# Substitutions in a minibinder against a bacterial histidine phosphatase family protein

Target sequence: MTVRVMLISPAMNAALREARFAGDAPLDDSGIRQTRSAAASVPAADRARHGPSRRCTLTADALGLRSAVDNALRDWELGRWTGARLDEVGAREPEAVAAWLADPSATPHGGESLLDLCARAGAWLDAPHTRGEGRVLAVAEPSVVRAAVVHALALPPQAFWRLDVAPLTLTELSGRSGRWNLRVGRPLAAEAGR

Starting 90-residue minibinder: MRERLEELARRLREESGEFSIEQWVFFAGIVAREIERESGVRLDVRAEYDPDRNTVKIVNSDGSRVLFELAPDSSLEELLDFFERLARRR

In silico complex, binder last:
Amino acid sequence: MTVRVMLISPAMNAALREARFAGDAPLDDSGIRQTRSAAASVPAADRARHGPSRRCTLTADALGLRSAVDNALRDWELGRWTGARLDEVGAREPEAVAAWLADPSATPHGGESLLDLCARAGAWLDAPHTRGEGRVLAVAEPSVVRAAVVHALALPPQAFWRLDVAPLTLTELSGRSGRWNLRVGRPLAAEAGR
Amino acid sequence: MRERLEELARRLREESGEFSIEQWVFFAGIVAREIERESGVRLDVRAEYDPDRNTVKIVNSDGSRVLFELAPDSSLEELLDFFERLARRR
């Protein structure tokens, strides 16, 4: 029995453009336009979910989804780094950043480790609501999409850092717990509306 | 200072592999602040992400000019040369 899990990363917002650890910034105007243009390209699904952040909620709304909020799809909890600029954290705390990048169990920010994130995303992916539901669609944070791929393919946690998920990218995992196939991500919309 | 930054970069790569765009943003911040400390000059730059190109632009503080662009295949030498040139102009 095969389930198809379709993960859509949220649209662009100011925090992403400014190279910040995601705070709770809304979509910017470009993100809204891109999402509206992509709405016709959303695959059919039996159930839809979205992460609780403003960007995930607003993306799901602009795509026209009747989706339920799912806290398991929340962004990586990065404690005191939340909302800060990446370059400023790197300058202020270089040894903490190095530890964070090198050690999947590290929590220098006081939030979730990489291992915690992968476990949460993996548990969501393997949960009963994805099994036997046919097609599940979720608007999920790029960090959650990356962690789900790491889990699904049984990759070493460090592979997380080598996965890029652009805004409004569709990533598909098909199969079941322990036997997932990945279709690498693609832009949800091929072209902007006219 | 260059030697210290090269050692830090080597440690980051050894633990995490080749630099992702996120790692380049972190490293650019480290380099900029080290050069400011050594030179006593503010560089007044910040990073902006371009998801379409998967690059990071180093812009002036009001964002009106792109001064440099980092991609996953960028080199540490190019970054160091850029920031050193920027500091000398001040």
């Amino acid at each position: 029995m095969t389930v198809r899990v379709m993960l859509i990363s949220p649209a662009m917002n100011a925090a992403l453009r400014e190279a910040r650890f995601a705070g709770d910034a809304p979509l910017d105007d470009s993100g809204i336009r891109q999402t509206r243009s992509a709405a016709a390209s959303v695959p059919a699904a039996d159930r839809a979910r979205h992460g609780p952040s403003r960007r995930c909620t607003l993306t799901a709304d602009a795509l026209g989804l009747r989706s339920a909020v799912d806290n398991a799809l929340r962004d990586w909890e990065l404690g005191r780094w939340t909302g800060a600029r990446l370059d400023e954290v790197g300058a202020r705390e270089p040894e903490a950043v190095a530890a964070w990048l090198a050690d999947p169990s590290a929590t220098p920010h006081g939030g979730e480790s990489l291992l915690d994130l992968c476990a949460r995303a993996g548990a969501w992916l393997d949960a009963p609501h994805t099994r036997g539901e046919g097609r599940v669609l979720a608007v999920a944070e790029p960090s959650v999409v990356r962690a789900a791929v790491v889990h699904a393919l049984a990759l070493p946690p460090q592979a997380f850092w080598r996965l890029d998920v652009a805004p409004l990218t569709l990533t598909e995992l098909s199969g079941r717990s322990g036997r997932w196939n990945l279709r690498v991500g693609r832009p949800l919309a091929a072209e902007a509306g006219r | 200072m260059r030697e210290r930054l090269e050692e830090l970069a080597r440690r980051l790569r050894e633990e995490s592999g080749e630099f992702s765009i996120e790692q380049w943003v972190f490293f650019a911040g480290i380099v900029a602040r080290e050069i400011e400390r050594e030179s006593g000059v503010r560089l007044d730059v910040r990073a902006e992400y371009d998801p379409d190109r998967n690059t990071v632009k180093i812009v002036n503080s009001d964002g009106s000019r792109v001064l440099f662009e980092l991609a996953p295949d960028s080199s540490l030498e190019e970054l160091l040369d850029f920031f050193e040139r920027l500091a000398r102009r001040r």

At the site, the binder's second helix sets Phe26 among target Phe21, Leu86, Val97 and Trp100. Its first helix lies against target Ala98 and Ala102, while its first strand hydrogen-bonds to target Arg17, Arg85 and Asp87.

All structures and binding outcomes here are computed predictions, not measurements. Each mutant is compared with the parent sequence, the best design so far, and every substitution is in the binder.

## Mutant 1

Problem: Is p.Arg11Met/p.Leu12Glu/p.Arg33Phe/p.Tyr49Val a gain-of-affinity combination?

Solution: No, predicted affinity falls sharply. Binder position 11 loses its salt bridge to target Glu95, and position 12 leaves target Ala98. Binder Val49 keeps the backbone bond to target Arg17 and binder Phe33 finds new packing, but the pose shifts. No single substitution can be blamed.

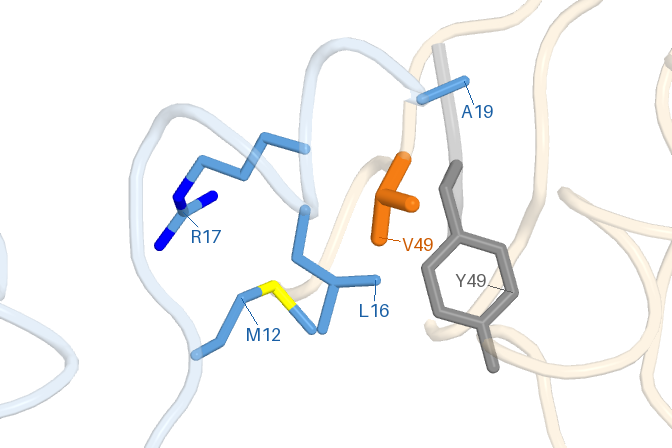
Substitution p.Tyr49Val, old side chain gray and new orange, with target Met12, Leu16, Arg17 and Ala19 in blue. Here and below, any dashes link polar atoms that lie close in one sampled model; the description keeps to bonds found in a majority of the models.

## Mutant 2

Problem: Does p.Phe26Pro weaken or strengthen binding to the target?

Solution: It weakens predicted binding. Proline still meets target Leu86 and Val97 but no longer reaches Phe21 or Trp100. It also lacks the backbone amide hydrogen, so a disturbed helix may matter more than the lost packing.

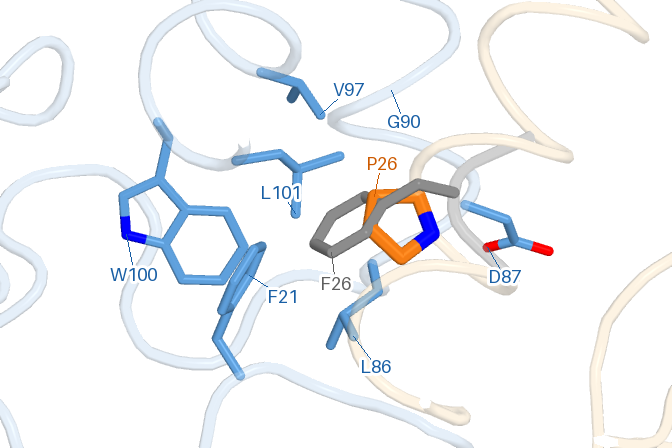
Substitution p.Phe26Pro among target Phe21, Leu86, Val97 and Trp100.

## Mutant 3

Problem: Does p.Gly29Thr leave the binder's affinity intact?

Solution: No, computed affinity drops steeply. Glycine only grazes target Asp87 and Ala91. Threonine presses against both, while contacts with target Gly90, Ala98 and Ala102 disappear. The side chain probably wedges the surfaces apart.

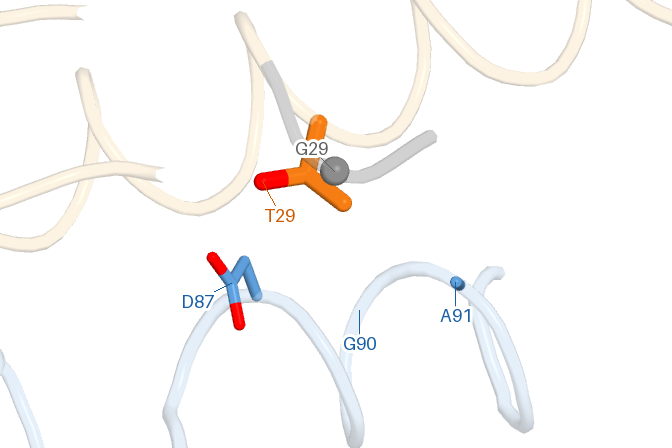
Substitution p.Gly29Thr facing target Asp87, Gly90 and Ala91.

## Mutant 4

Problem: Is p.Arg46Tyr a gain-of-affinity substitution?

Solution: No, it reduces predicted affinity. Tyrosine keeps the packing against target Arg85 and removes a positive charge beside it. That should relieve repulsion, so the contacts do not explain the loss.

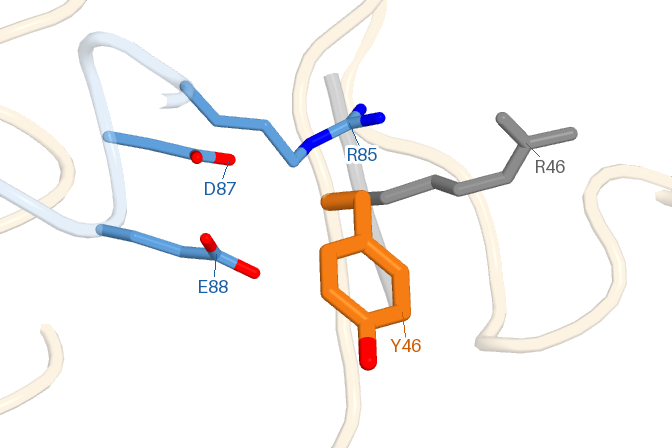
Substitution p.Arg46Tyr near target Arg85, Asp87 and Glu88.

## Mutant 5

Problem: Does p.Arg33Gly weaken or strengthen binding?

Solution: It strengthens modelled binding, and this mutant becomes the parent sequence. Arginine rests on target Ala91, whereas glycine hardly meets it. Binder Gly29 and Arg37 now hydrogen-bond to that alanine's backbone, and binder Glu22 reaches target Trp161. Removing bulk seems to let the helix settle closer.

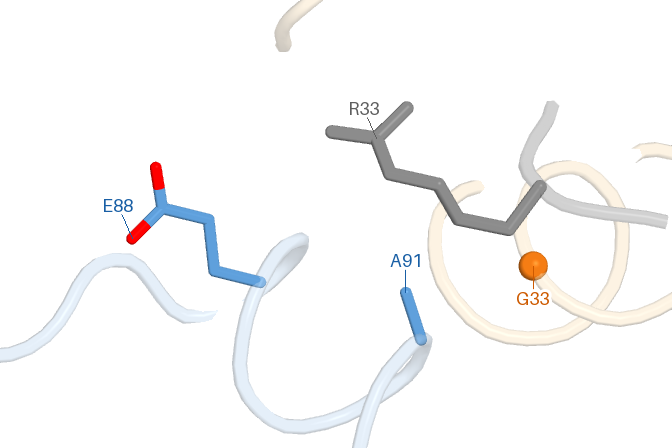
Substitution p.Arg33Gly beside target Glu88 and Ala91.

## Mutant 6

Problem: Does p.Gln23Met/p.Ile30Thr/p.Arg37Leu/p.Asn54Trp leave affinity intact?

Solution: No, predicted affinity is far lower, and the binder cannot be placed reliably. In the parent sequence, Ile30 covers target Gly90 and Pro94, and binder Arg37 bonds to target Ala91. The other two positions make only glancing contact. Threonine is less hydrophobic and leucine's side chain cannot hydrogen-bond, but neither possible cause is isolated.

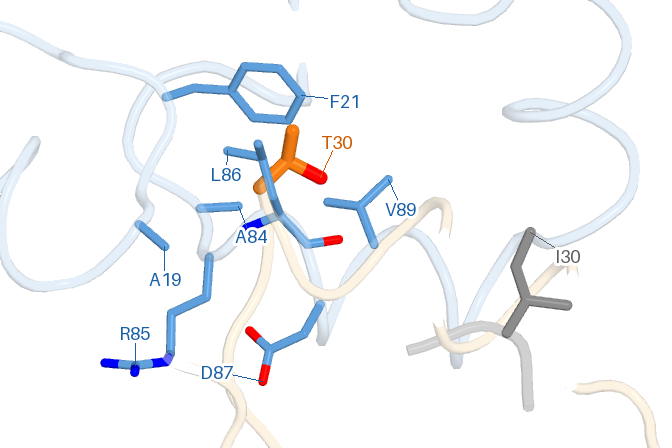
Substitution p.Ile30Thr, overlaid on the parent's pose, with target Phe21, Arg85, Leu86 and Asp87.

## Mutant 7

Problem: Is p.Ser20Trp/p.Phe26Asp a gain-of-affinity pair?

Solution: No, it greatly reduces expected affinity, and no trustworthy pose emerges. Burying aspartate's charge in the hydrophobic pocket that held binder Phe26 is plausibly costly. Tryptophan might also crowd the spot where binder Ser20 brushes target Trp161.

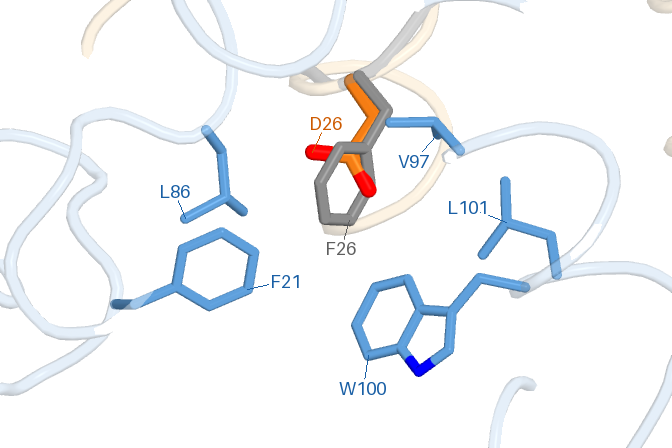
Substitution p.Phe26Asp, overlaid on the parent's pose, with target Phe21, Leu86, Val97 and Trp100.

## Mutant 8

Problem: Does p.Ser16Ile/p.Ser20Asn weaken or strengthen binding?

Solution: It strengthens predicted binding, and both substitutions enter the parent sequence. The serines scarcely engage the target. Isoleucine lies against target Leu101 and Trp161, with a backbone hydrogen bond to target Arg162, while asparagine bonds to target Asp164. Binder Gln23 also gains a bond to the backbone of target Trp161. Hydrophobic burial, polar pairing or both could supply the gain.

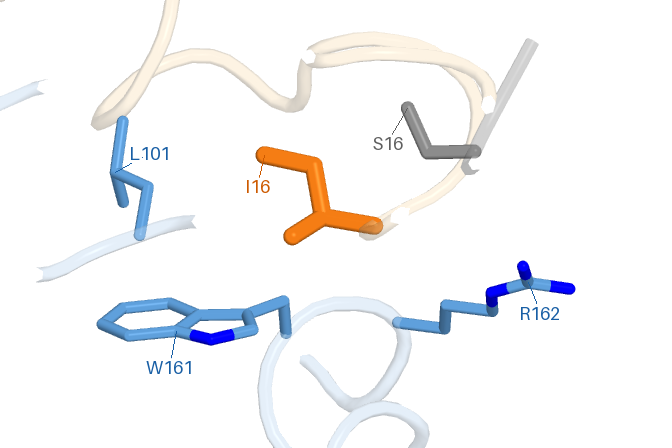
Substitution p.Ser16Ile beside target Leu101, Trp161 and Arg162.

## Mutant 9

Problem: Does p.Val25Tyr leave affinity intact?

Solution: No, modelled affinity drops markedly. Valine contacts target Leu86 and Asp87. Tyrosine trades the latter for target Ala19, and binder Glu22 comes away from target Leu86. The ring is probably too large here.

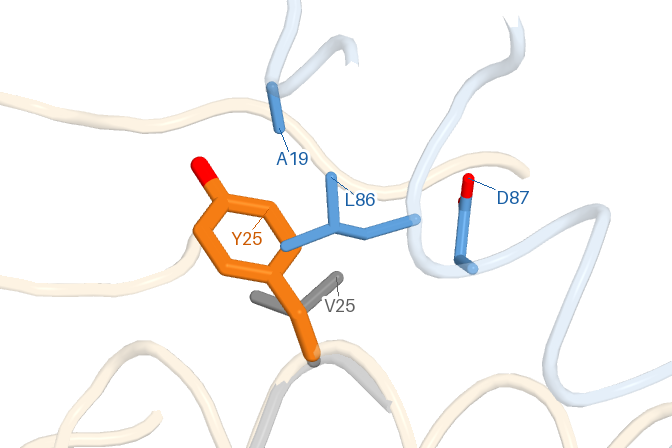
Substitution p.Val25Tyr with target Ala19, Leu86 and Asp87.

## Mutant 10

Problem: Is p.Glu15Lys a gain-of-affinity substitution?

Solution: No, predicted affinity is essentially unchanged, and the parent sequence stays. Both side chains lean on target Ala102, suggesting that this contact is indifferent to the sign of the charge.

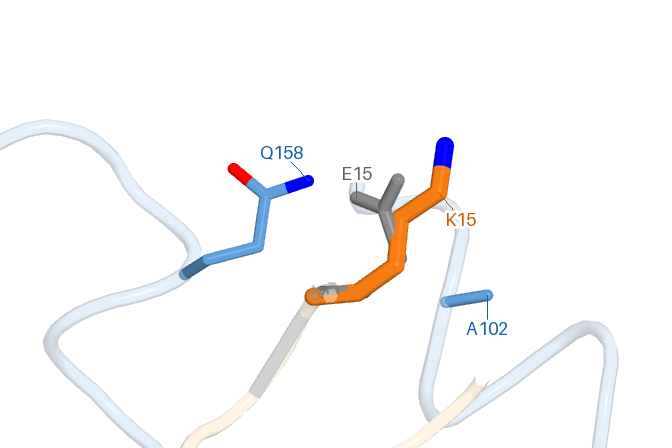
Substitution p.Glu15Lys near target Ala102 and Gln158.

## Mutant 11

Problem: Does p.Glu48Tyr weaken or strengthen binding?

Solution: Neither; computed binding is about steady, and tyrosine is not kept. Glutamate skims target Arg17, whereas tyrosine rests on target Glu18. Binder Ala47 loses its backbone bond to target Asp87, perhaps cancelling any benefit.

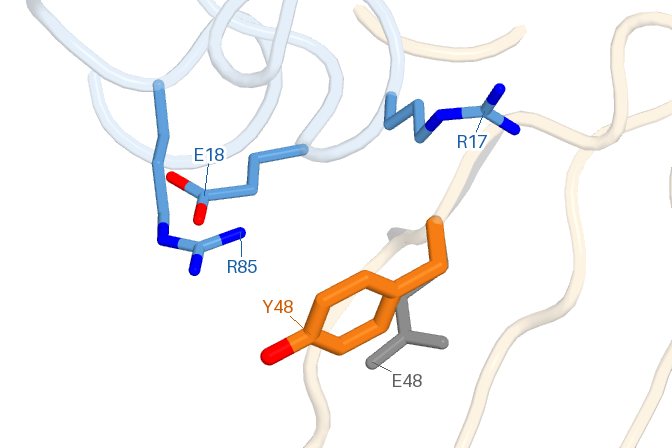
Substitution p.Glu48Tyr with target Arg17, Glu18 and Arg85.

## Mutant 12

Problem: Does p.Gly33Ile leave affinity intact?

Solution: No, predicted affinity falls heavily. Isoleucine packs against target Ala91, but binder Gly29 and Arg37 lose their hydrogen bonds to it. This mirrors mutant 5 and supports the inference that bulk here holds the helix away.

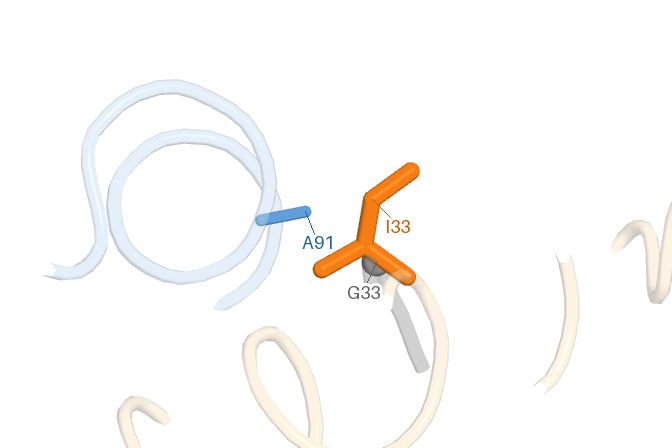
Substitution p.Gly33Ile facing target Ala91.

## Mutant 13

Problem: Is p.Glu14Asp/p.Ile16Tyr a gain-of-affinity pair?

Solution: No, it lowers expected affinity. Tyrosine hydrogen-bonds to the backbone of target Leu101 and Ala102, yet binder Leu12, Glu22 and Gln23 lose contacts with target Ala98, Leu86 and Trp161, respectively. Aspartate gives up a faint contact with target Arg162. The ring may displace its neighbours, though it is not tested alone.

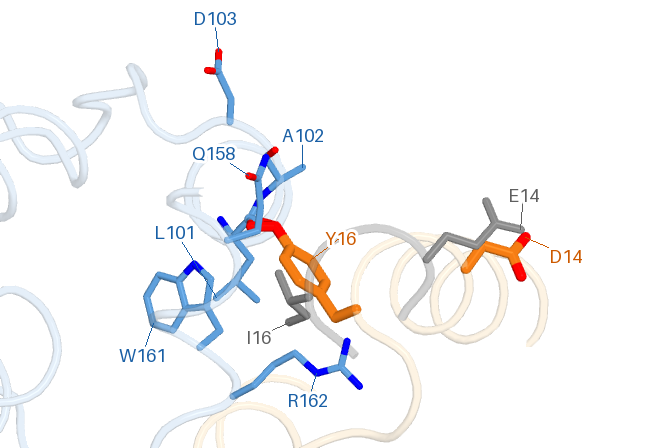
Substitutions p.Glu14Asp/p.Ile16Tyr with target Leu101, Ala102, Trp161 and Arg162.

## Mutant 14

Problem: Does p.Phe26Tyr weaken or strengthen binding?

Solution: Neither; predicted binding is roughly level, so the parent sequence stands. Tyrosine keeps phenylalanine's partners and adds target Leu101. Binder Glu22 loses its packing on target Leu86 and binder Ala47 its bond to target Asp87, possibly an even trade.

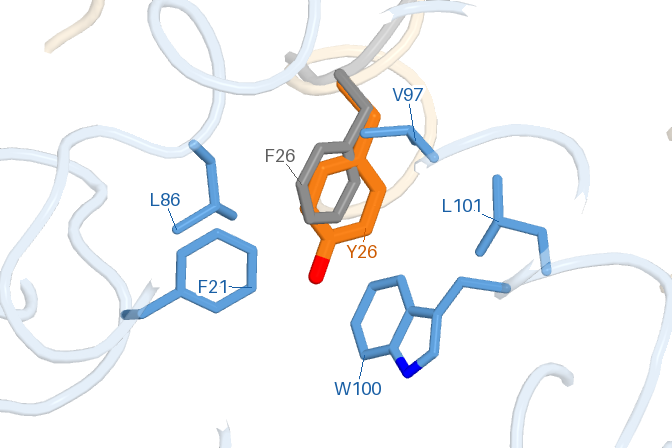
Substitution p.Phe26Tyr among target Phe21, Leu86, Val97, Trp100 and Leu101.

## Mutant 15

Problem: Does p.Ile16Gln/p.Asn20Ser/p.Arg37Trp/p.Pro51His leave affinity intact?

Solution: No, modelled affinity is much lower. Glutamine bonds to the target backbone but gives up isoleucine's packing on target Leu101 and Trp161. Binder positions 20 and 37 lose their bonds to target Asp164 and Ala91, respectively. New contacts from serine and histidine apparently cannot compensate, although individual effects are unresolved.

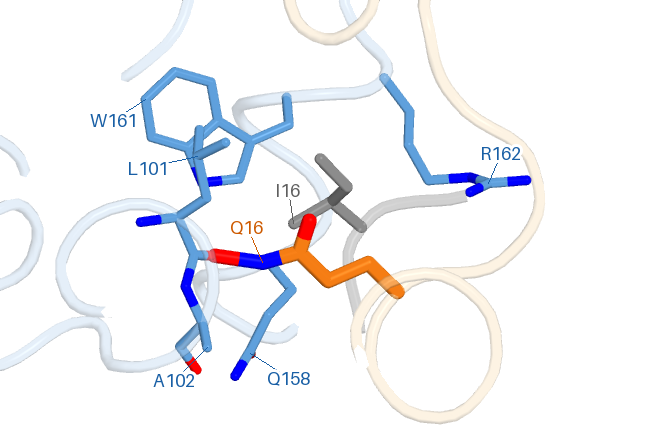
Substitution p.Ile16Gln beside target Leu101, Trp161 and Arg162.

## Mutant 16

Problem: Is p.Glu15Lys/p.Val25Ala/p.Phe26Ile/p.Tyr49Leu a gain-of-affinity combination?

Solution: Yes, predicted affinity improves, and all four enter the parent sequence. Alanine retains target Leu86, and isoleucine holds target Leu86 and Val97 while releasing Phe21 and Trp100. Leucine keeps the backbone bond to target Arg17 and moves its packing to target Ala19, as binder Pro51 gains target Leu16 and Pro167. Lysine, still on target Ala102, is neutral alone, so the smaller side chains may jointly improve the fit, with none separately proven.

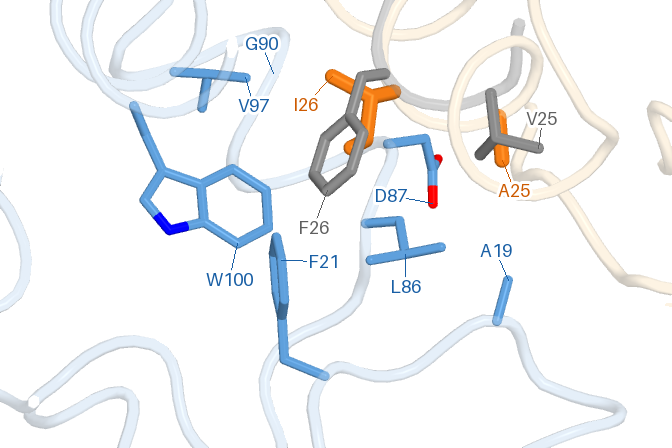
Substitutions p.Val25Ala/p.Phe26Ile with target Phe21, Leu86, Asp87 and Val97.

## Mutant 17

Problem: Does p.Gly29Met weaken or strengthen binding?

Solution: It severely weakens computed binding. Where glycine lightly meets the target, methionine lodges against target Asp87. Binder Ala47 loses its packing there, and binder Glu22 and Ala25 leave target Leu86. As with threonine, there appears to be no room.

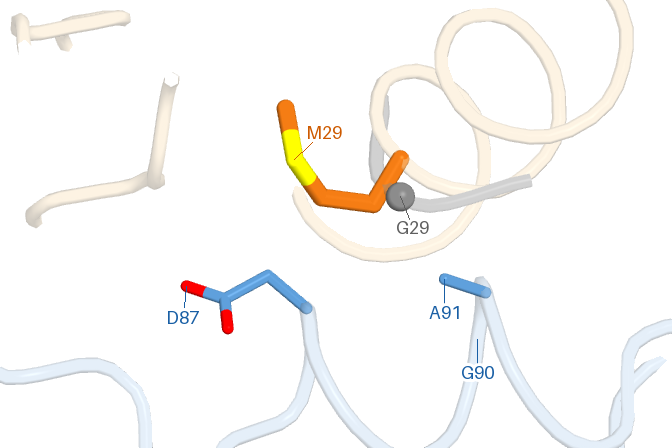
Substitution p.Gly29Met facing target Asp87, Gly90 and Ala91.

## What the target wants

The best design is mutant 16, which carries p.Glu15Lys/p.Ser16Ile/p.Ser20Asn/p.Val25Ala/p.Phe26Ile/p.Arg33Gly/p.Tyr49Leu. It is predicted to bind far better than the start, with a confidently modelled interface.

Final sequence: MRERLEELARRLREKIGEFNIEQWAIFAGIVAGEIERESGVRLDVRAELDPDRNTVKIVNSDGSRVLFELAPDSSLEELLDFFERLARRR

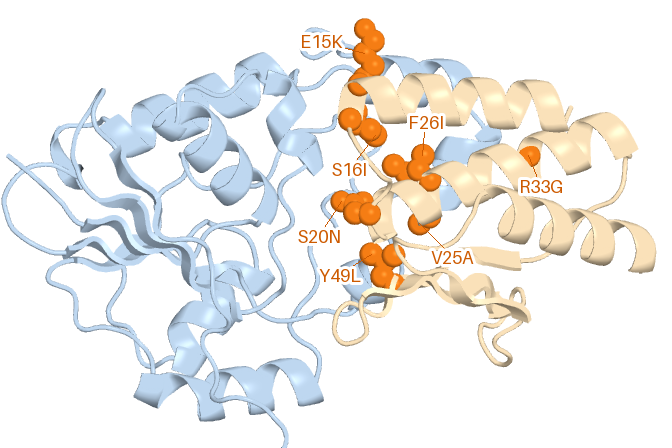
The final complex, target pale blue and binder pale orange, with side chains that differ from the start as orange spheres.

The predictions favor hydrophobic side chains of modest size: binder Leu12 and Ile16 over target Ala98, Leu101 and Trp161, and binder Ala25, Ile26 and Ile30 over target Leu86, Gly90, Pro94 and Val97. Binder position 26 also accepts phenylalanine or tyrosine, and binder Pro51 covers target Met12, Leu16 and Pro167.

Around this packing, they favor hydrogen bonds from binder Asn20 and Arg37 to target Asp164 and Ala91, and from the backbone of binder Ala47 and Leu49 to target Asp87 and Arg17. Binder Arg46 is preferred to tyrosine despite the nearby like charge.

Above all, the predictions favor glycine at binder positions 29 and 33, where added bulk makes contacts but costs others. They also argue against a large ring at binder position 25 and proline at 26 and, from combined substitutions only, against aspartate at 26 and glutamine or tyrosine at 16.